The target was a DUF4242 domain-containing protein from Pseudomonadota.

Target sequence: MPKFIIQRDIPEIGSADDAALSAAAAKSNEVLSAMQAEQKDINWEHSYVAGDQTFCVYSCASEDLIHEHSERSGFPASTISEVKNHIDPSTANS

Starting nanobody, numbered sequentially along the chain: QWQLVESGGGLVQAGGSLRLSCTASGFKYRIIIMGWYRQTAGNEREWVALIMKVGIPMYADSVKGRFTISRDNAKNTVYLQMNSLKPEDTAVYYCTAVEHDPREPYQRRYWGQGTPVTVSS

Here is the predicted structure of the unmutated complex.
Amino acid sequence: MPKFIIQRDIPEIGSADDAALSAAAAKSNEVLSAMQAEQKDINWEHSYVAGDQTFCVYSCASEDLIHEHSERSGFPASTISEVKNHIDPSTANS
Amino acid sequence: QWQLVESGGGLVQAGGSLRLSCTASGFKYRIIIMGWYRQTAGNEREWVALIMKVGIPMYADSVKGRFTISRDNAKNTVYLQMNSLKPEDTAVYYCTAVEHDPREPYQRRYWGQGTPVTVSS
């Protein structure tokens, strides 16, 4: 399954409290559940919340599904990058 | 041709309330985030509150519990209910909006002309 990183430009998101982040996650899950009930192969793994951006990690069949999730949820998909590989400090020993 | 039409400012005594509104019109694409920043002379604009199209509000620590932001998506209008006002809330309040153009990799941000709010002690 292809993996994508979605940058979402959301001013002040790094200063959002737990209630706001919880509501955002709930809205995302609501849209994802609806899409999965429509037989669309899309899964949210996790996100990192920075100052004015989030970086969301999704596994899904195509980039078009990320655009659909963005439109239905109202969360922006500012930049979508397909993950081609993963490296960490142990990669130096390969 | 875009407009952010602001209203609701003025003079109020400490402990009082004001309600600001801002209506977005003339934008080609959807407004995904709206809200307010404020500015005092000689300082940078300070975040006050923002609300996403989905209705999720976010507040700066200095106003949390006293200010409430809400959004009417059908009218592209946001409201800021400001309660328990303090002299340090005195500023020019700028409506802001973020437009998402689905054909562009980035978002555009717009600012209103500003609404003066004065809180006297």
């Amino acid at each position: 399954m292809p993996k994508f990183i979605i940058q979402r430009d959301i001013p002040e998101i790094g200063s959002a409290d737990d209630a706001a982040l919880s509501a955002a996650a709930a809205k995302s899950n609501e849209v994802l559940s609806a899409m999965q009930a429509e037989q669309k192969d899309i899964n949210w793994e996790h996100s990192y919340v920075a100052g004015d951006q989030t970086f969301c990690v999704y596994s899904c069949a195509s980039e078009d599904l990320i655009h659909e999730h963005s439109e239905r949820s109202g969360f922006p998909a500012s930049t979508i990058s397909e993950v081609k590989n993963h490296i960490d400090p142990s990669t130096a020993n390969s | 041709q875009w407009q952010l039409v602001e209203s609701g400012g003025g003079l109020v005594q400490a402990g009082g309330s004001l309600r600001l509104s801002c209506t977005a019109s003339g934008f080609k694409y959807r407004i995904i985030i709206m809200g307010w920043y404020r500015q005092t002379a000689g300082n940078e604009r300070e975040w006050v509150a923002l609300i996403m199209k989905v209705g999720i509000p976010m507040y700066a620590d200095s106003v949390k519990g006293r200010f409430t932001i809400s959004r009417d998506n059908a009218k592209n209008t946001v409201y800021l209910q400001m309660n328990s006002l303090k002299p340090e809330d005195t500023a020019v309040y700028y409506c802001t909006a973020v437009e998402h153009d689905p054909r562009e990799p980035y978002q555009r941000r717009y600012w209103g002309q500003g609404t003066p709010v004065t809180v006297s002690s």

All structures and binding changes here were predicted by a computer model, not measured.

## Candidate 1: H100Y

Should H100Y be adopted, the model predicted, the target would be held more tightly. In the binder's CDR3 loop, His100 had only grazed target Ala77. The larger tyrosine lay against target Pro76 and Ala77 and hydrogen-bonded to the Ala77 backbone, while binder Arg30 gained a hydrogen bond to the backbone of target Glu71. Aromatic rings pair well with proline, which may have helped. This became the baseline.

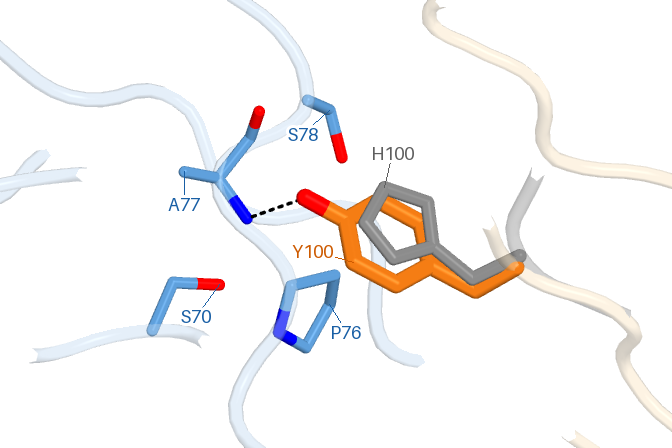
H100Y near target Ser70, Pro76, Ala77 and Ser78, with the old side chain gray, the new one orange and target residues blue. In every panel, a dashed line is a polar contact in that particular model; the discussion ignores those that don't recur across predictions.

## Candidate 2: R109S

R109S against the baseline was a tie in predicted binding, and it was not kept. The short serine gave up CDR3's contact with target Pro11, while binder Arg30 gained a salt bridge to target Glu71. Either the lost contact mattered little or the new one offset it.

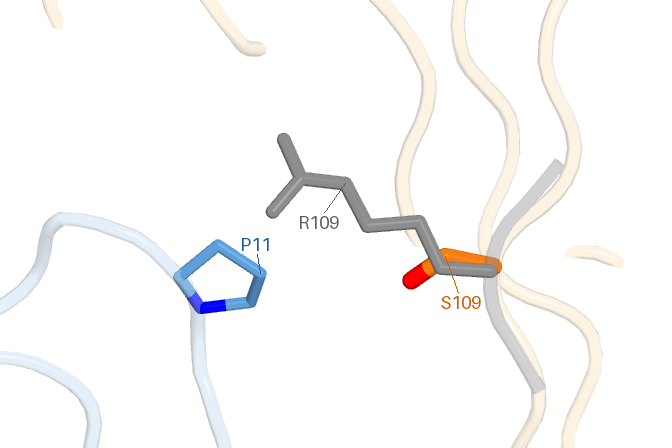
R109S beside target Pro11.

## Candidate 3: R30Y and L50Y

With R30Y and L50Y, the modelled binder held the target far less firmly. In CDR1, Tyr30 lost arginine's hydrogen bond to target Glu71. In CDR2, Tyr50 kept leucine's contacts with target Pro11 and Glu12 and added a bond to the Pro11 backbone, but binder Tyr37 lost its hydrogen bond and packing with Glu12. The bulkier ring may have disturbed that loop, though neither mutation was tested alone.

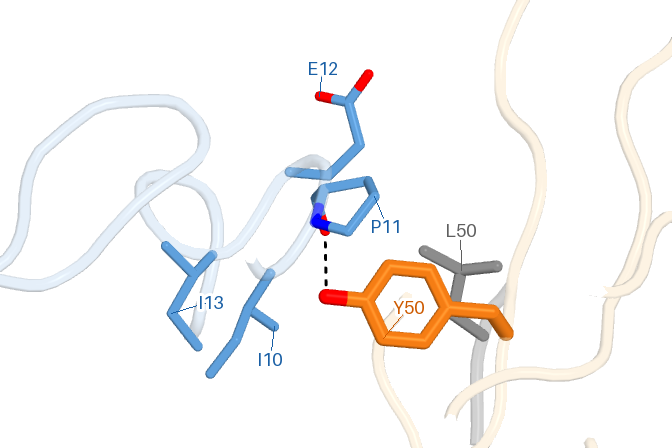
L50Y beside target Ile10, Pro11, Glu12 and Ile13.

## Candidate 4: M52H

I'd call M52H a heavy loser for predicted binding. Met52 in CDR2 had rested against target Phe75, and with histidine the model could not place the binder reliably. A polar ring probably suited this greasy patch poorly.

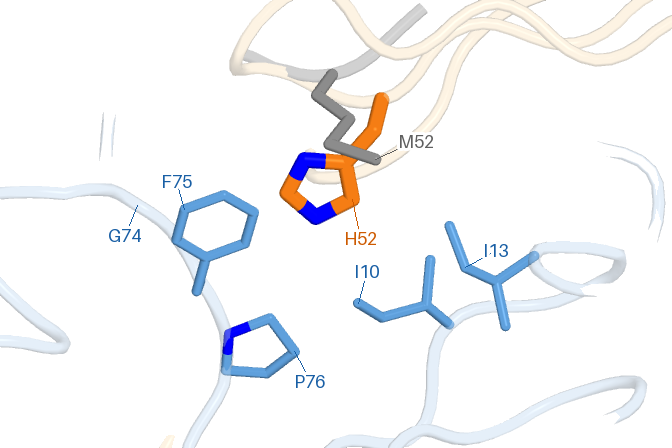
M52H among target Ile10, Ile13, Gly74, Phe75 and Pro76.

## Candidate 5: M52N and V54R

Adopting M52N and V54R was predicted to weaken binding greatly. These CDR2 positions had touched target Phe75 and Lys27, respectively, and the variant gave no trustworthy arrangement to inspect. Polar asparagine beside phenylalanine could have been responsible, as could positive arginine beside lysine.

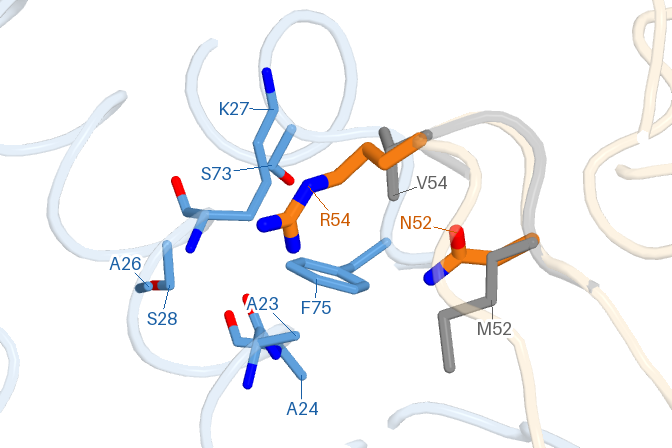
M52N and V54R laid onto the earlier design's pose, near target Ala23, Ala24, Lys27 and Phe75.

## Candidate 6: V54A and P102V

V54A plus P102V versus the baseline: the predicted advantage went to the variant. The smaller Ala54 in CDR2 still reached target Lys27. In CDR3, Pro102 had leaned on target Glu71, whereas valine met His67 on the same helix. Removing proline's rigidity may have let the loop settle, but the credit could not be divided. Both mutations were carried forward.

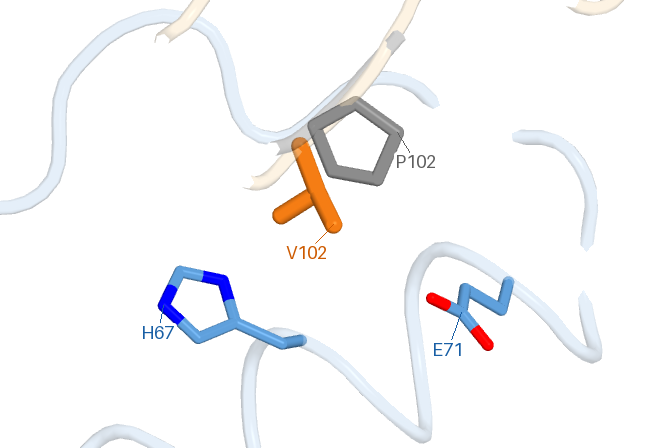
P102V beside target His67 and Glu71.

## Candidate 7: R30H and I33Q

With R30H and I33Q in CDR1, the binder's predicted grip loosened. His30 lost the hydrogen bond to target Glu71. Gln33 traded isoleucine's hydrophobic contact with target Ile10 for packing and a backbone hydrogen bond at Pro11. Binder Tyr37 and Met52 also let go of target Glu12 and Phe75, so the new bond apparently did not cover the losses.

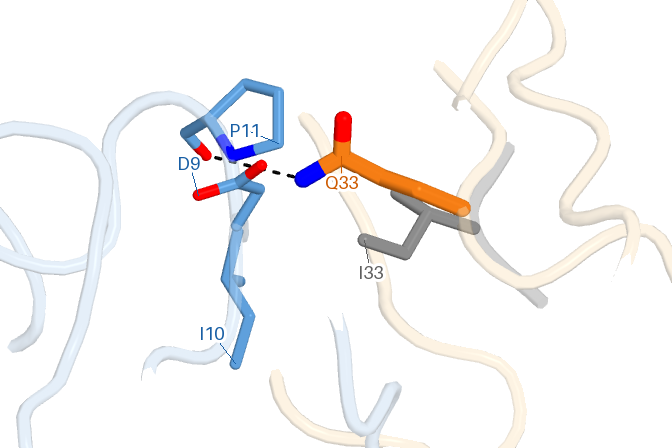
I33Q beside target Asp9, Ile10 and Pro11.

## Candidate 8: R109I

I'd count R109I as a loss for predicted binding. Arginine in CDR3 had packed against target Pro11, which isoleucine only brushed. Serine had shed that contact without penalty, so this change alone did not explain the result.

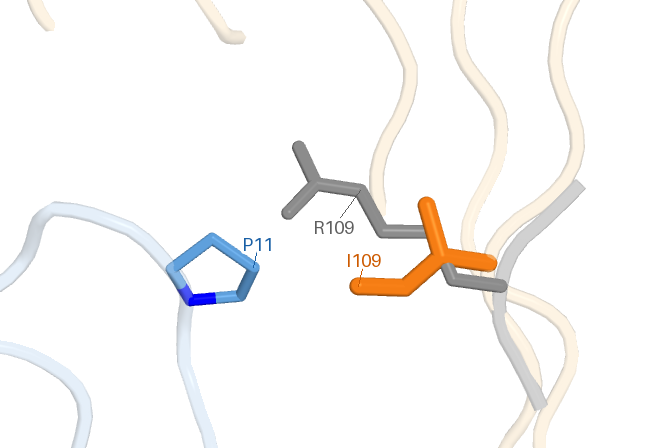
R109I beside target Pro11.

## Candidate 9: R30Y and L50P

Were R30Y and L50P adopted, the predicted hold would be far weaker. Tyr30 again lacked the bond to target Glu71, and Pro50 abandoned target Pro11 and Glu12. Binder Tyr37 lost its Glu12 packing too, amid other shifts. Proline may have distorted CDR2, although its effect could not be separated from R30Y's.

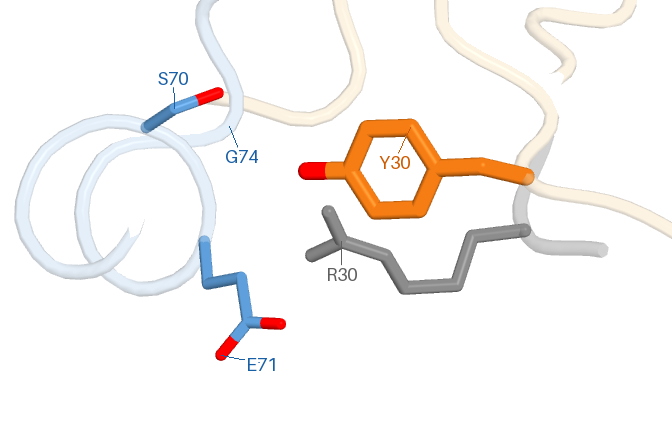
R30Y near target Ser70, Glu71 and Gly74.

## Candidate 10: M52F

M52F and the baseline finished level in predicted binding, so methionine stayed. Phenylalanine kept the contact with target Phe75 and added Ile10, while binder Ile56 slipped off target Ala20. Set beside histidine's result, this suggested that position 52 could take a ring, provided it was nonpolar.

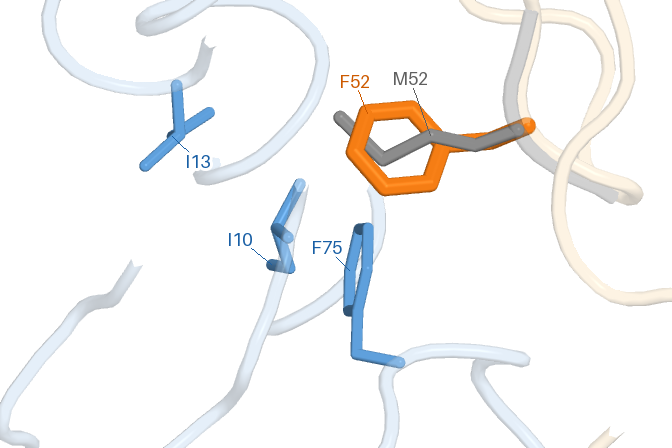
M52F among target Ile10, Ile13 and Phe75.

## Candidate 11: R103H

With R103H, the modelled binder held the target about as firmly. Neither side chain at this CDR3 position made a lasting target contact in this comparison, which probably explained the tie. Arginine remained.

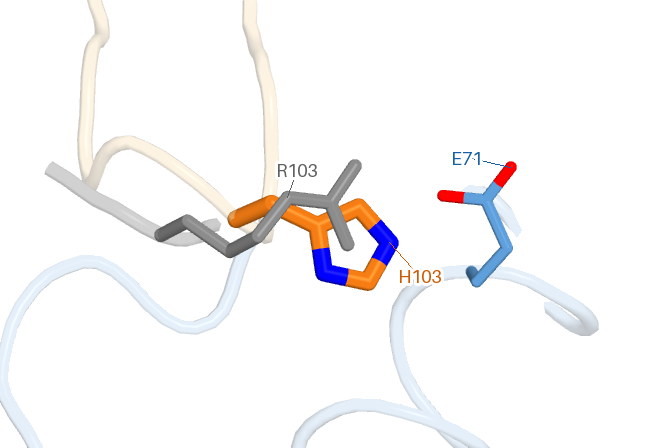
R103H near target Glu71.

## Candidate 12: Y100L

I'd call Y100L a loser for computed binding. Leucine forfeited tyrosine's packing against target Pro76 and Ala77 and its hydrogen bonds to Ser70 and the Ala77 backbone. Binder Val102 also left target His67. Hydrophobicity alone seemed insufficient here.

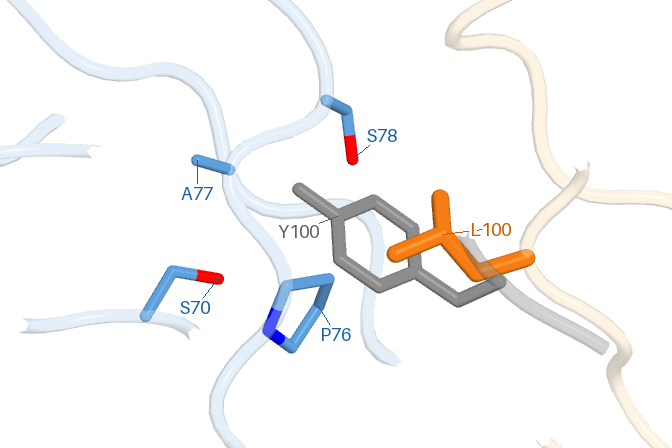
Y100L near target Ser70, Pro76, Ala77 and Ser78.

## Candidate 13: K53L

Should K53L be adopted, the target was expected to be held more tightly. Lys53 in CDR2 had no stable partner, and leucine merely skimmed target Gly74. Meanwhile, target Ser70 gained packing from binder Val102 and lost its hydrogen bond with binder Tyr100. These shifts did not clearly explain the gain, but K53L joined the baseline.

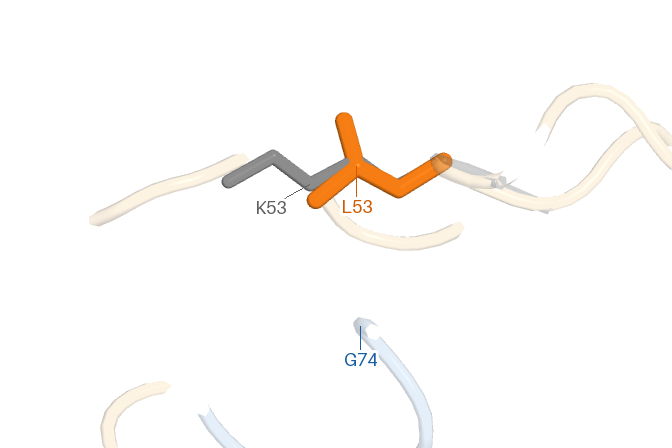
K53L beside target Gly74.

## Candidate 14: I32T

I32T versus the baseline: predicted binding favored the baseline. Ile32 in CDR1 had sat against target Pro76, whereas the smaller, more polar threonine only brushed Gly74. Binder Leu53 gained packing at Gly74, apparently too little to replace the hydrophobic contact.

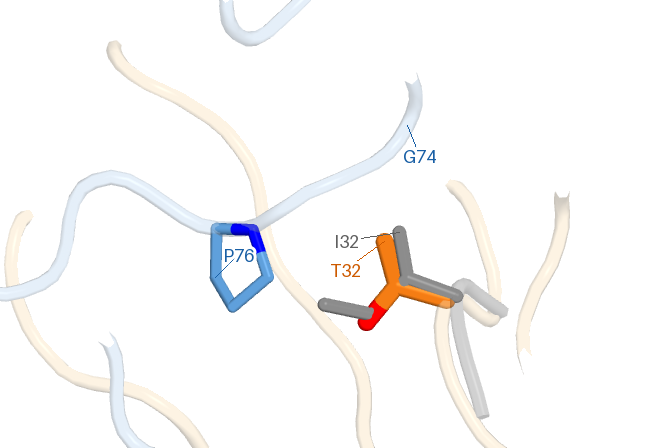
I32T beside target Gly74 and Pro76.

## Candidate 15: Y100L

With Y100L, now on the Leu53 background, the binder was again predicted to hold less firmly. Leucine reached target Pro76 this time but lost the packing and hydrogen bond at Ala77. Binder Val102 left target His67 and Ser70, and binder Arg103 lost the salt bridge to target Glu71 that it had in this baseline. Tyrosine may therefore have steadied its CDR3 neighbors too.

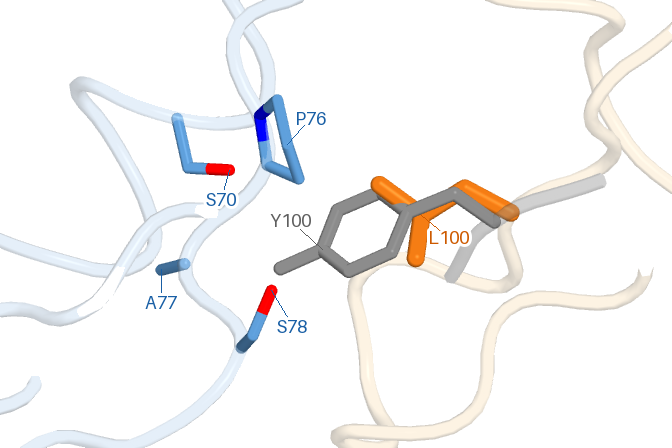
Y100L with target Ser70, Pro76, Ala77 and Ser78.

## Candidate 16: V102A

I'd call V102A neutral for predicted binding. Alanine kept valine's contacts with target His67 and Glu71, dropped Ser70, and bonded to His67 through its own backbone. Binder Arg103 gained a salt bridge to target Asp64. A smaller side chain seemed sufficient, but valine stayed.

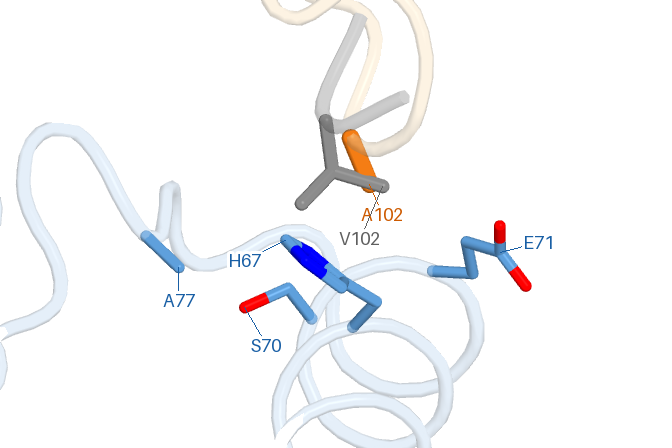
V102A near target His67, Ser70, Glu71 and Ala77.

## Candidate 17: I31V and M58F

Adopting I31V and M58F was expected to leave the hold about the same. Position 31 in CDR1 had no consistent target contact either way. In CDR2, Phe58 kept methionine's contact with target Ala16 and swapped Ile13 for Glu12, plausibly an even trade. Neither mutation was kept.

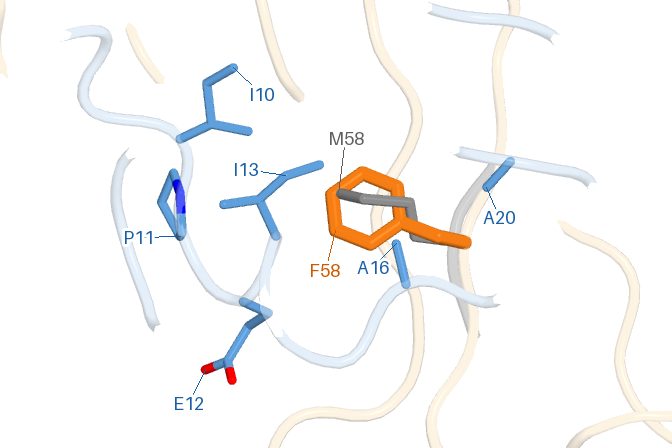
M58F near target Glu12, Ile13, Ala16 and Ala20.

## Candidate 18: M58R and Y100M

M58R plus Y100M against the baseline: the baseline won by a wide margin in predicted binding. The model found no dependable placement for the variant. Putting a charge where Met58 had met target Ile13 and Ala16 could have hurt, as could removing tyrosine from target Pro76 and Ala77.

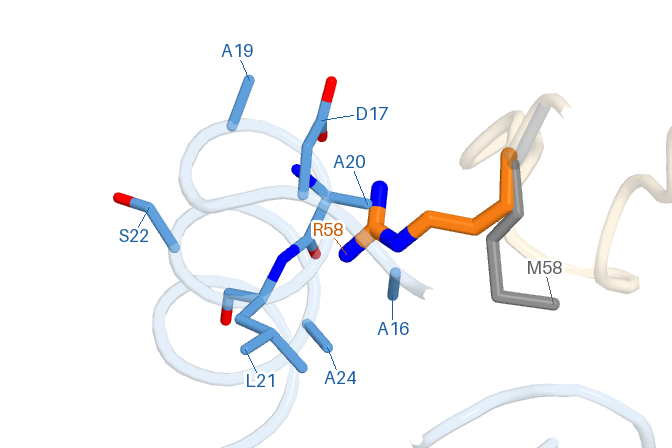
M58R laid onto the earlier design's pose, near target Ala16, Asp17 and Ala20.

## Candidate 19: I33E and R103D

With I33E and R103D, the modelled binder held the target much less firmly. Glu33 touched target Pro11 instead of Ile10, and binder Tyr37 again lost target Glu12. Asp103 gave up arginine's packing against target His67 and its salt bridge to Glu71. Either new negative charge may have been unwelcome on this acidic surface.

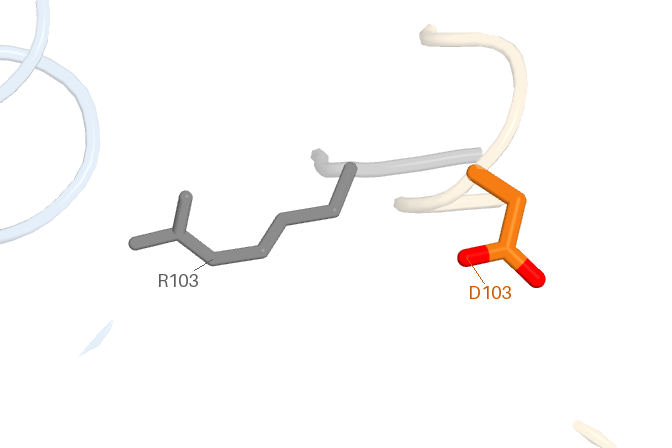
R103D, with the earlier binder laid onto the new pose.

## The final design

The best design combined H100Y, V54A, P102V and K53L, and was predicted to bind far better than the starting nanobody, with a confidently modelled interface.

Final sequence: QWQLVESGGGLVQAGGSLRLSCTASGFKYRIIIMGWYRQTAGNEREWVALIMLAGIPMYADSVKGRFTISRDNAKNTVYLQMNSLKPEDTAVYYCTAVEYDVREPYQRRYWGQGTPVTVSS

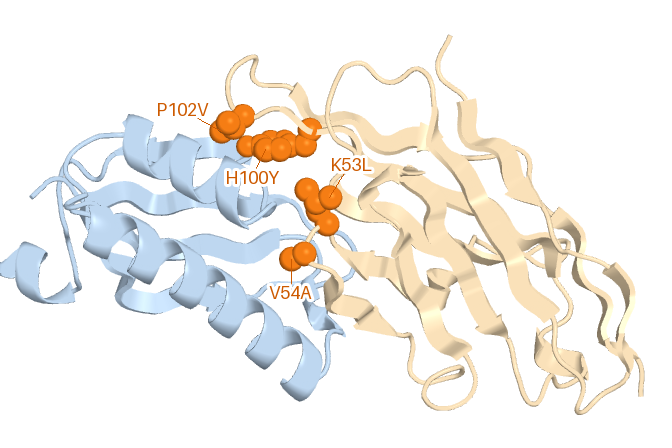
The whole final complex, with the target pale blue, the binder pale orange and the mutated side chains as orange spheres.

## What this target wants

The predictions favored nonpolar side chains across CDR1 and CDR2. Binder Ile32 met target Pro76, Ile33 met Ile10, and methionine or phenylalanine at 52 met Phe75. Binder Ala54, Ile56 and Met58 covered target residues from Ile13 to Lys27, and leucine beat lysine at binder position 53. Binder Leu50 and the framework's Tyr37 and Trp47 gathered around target Glu12, and every candidate that loosened Tyr37 there fared worse.

In CDR3, they favored tyrosine at 100, offering both a ring and hydrogen bonding at target Pro76 and Ala77, and a compact valine or alanine at 102. Positive binder residues complemented the target's acidic ones, with Arg30 and Arg103 at Glu71 and Lys64 at Asp17.

The predictions argued against polar replacements at binder positions 32 and 52, leucine at 100 and isoleucine at 109. Less certainly, because these came only in pairs, they also disfavored replacing Arg30, Ile33 or Leu50, arginine at 54 or 58, and aspartate at 103.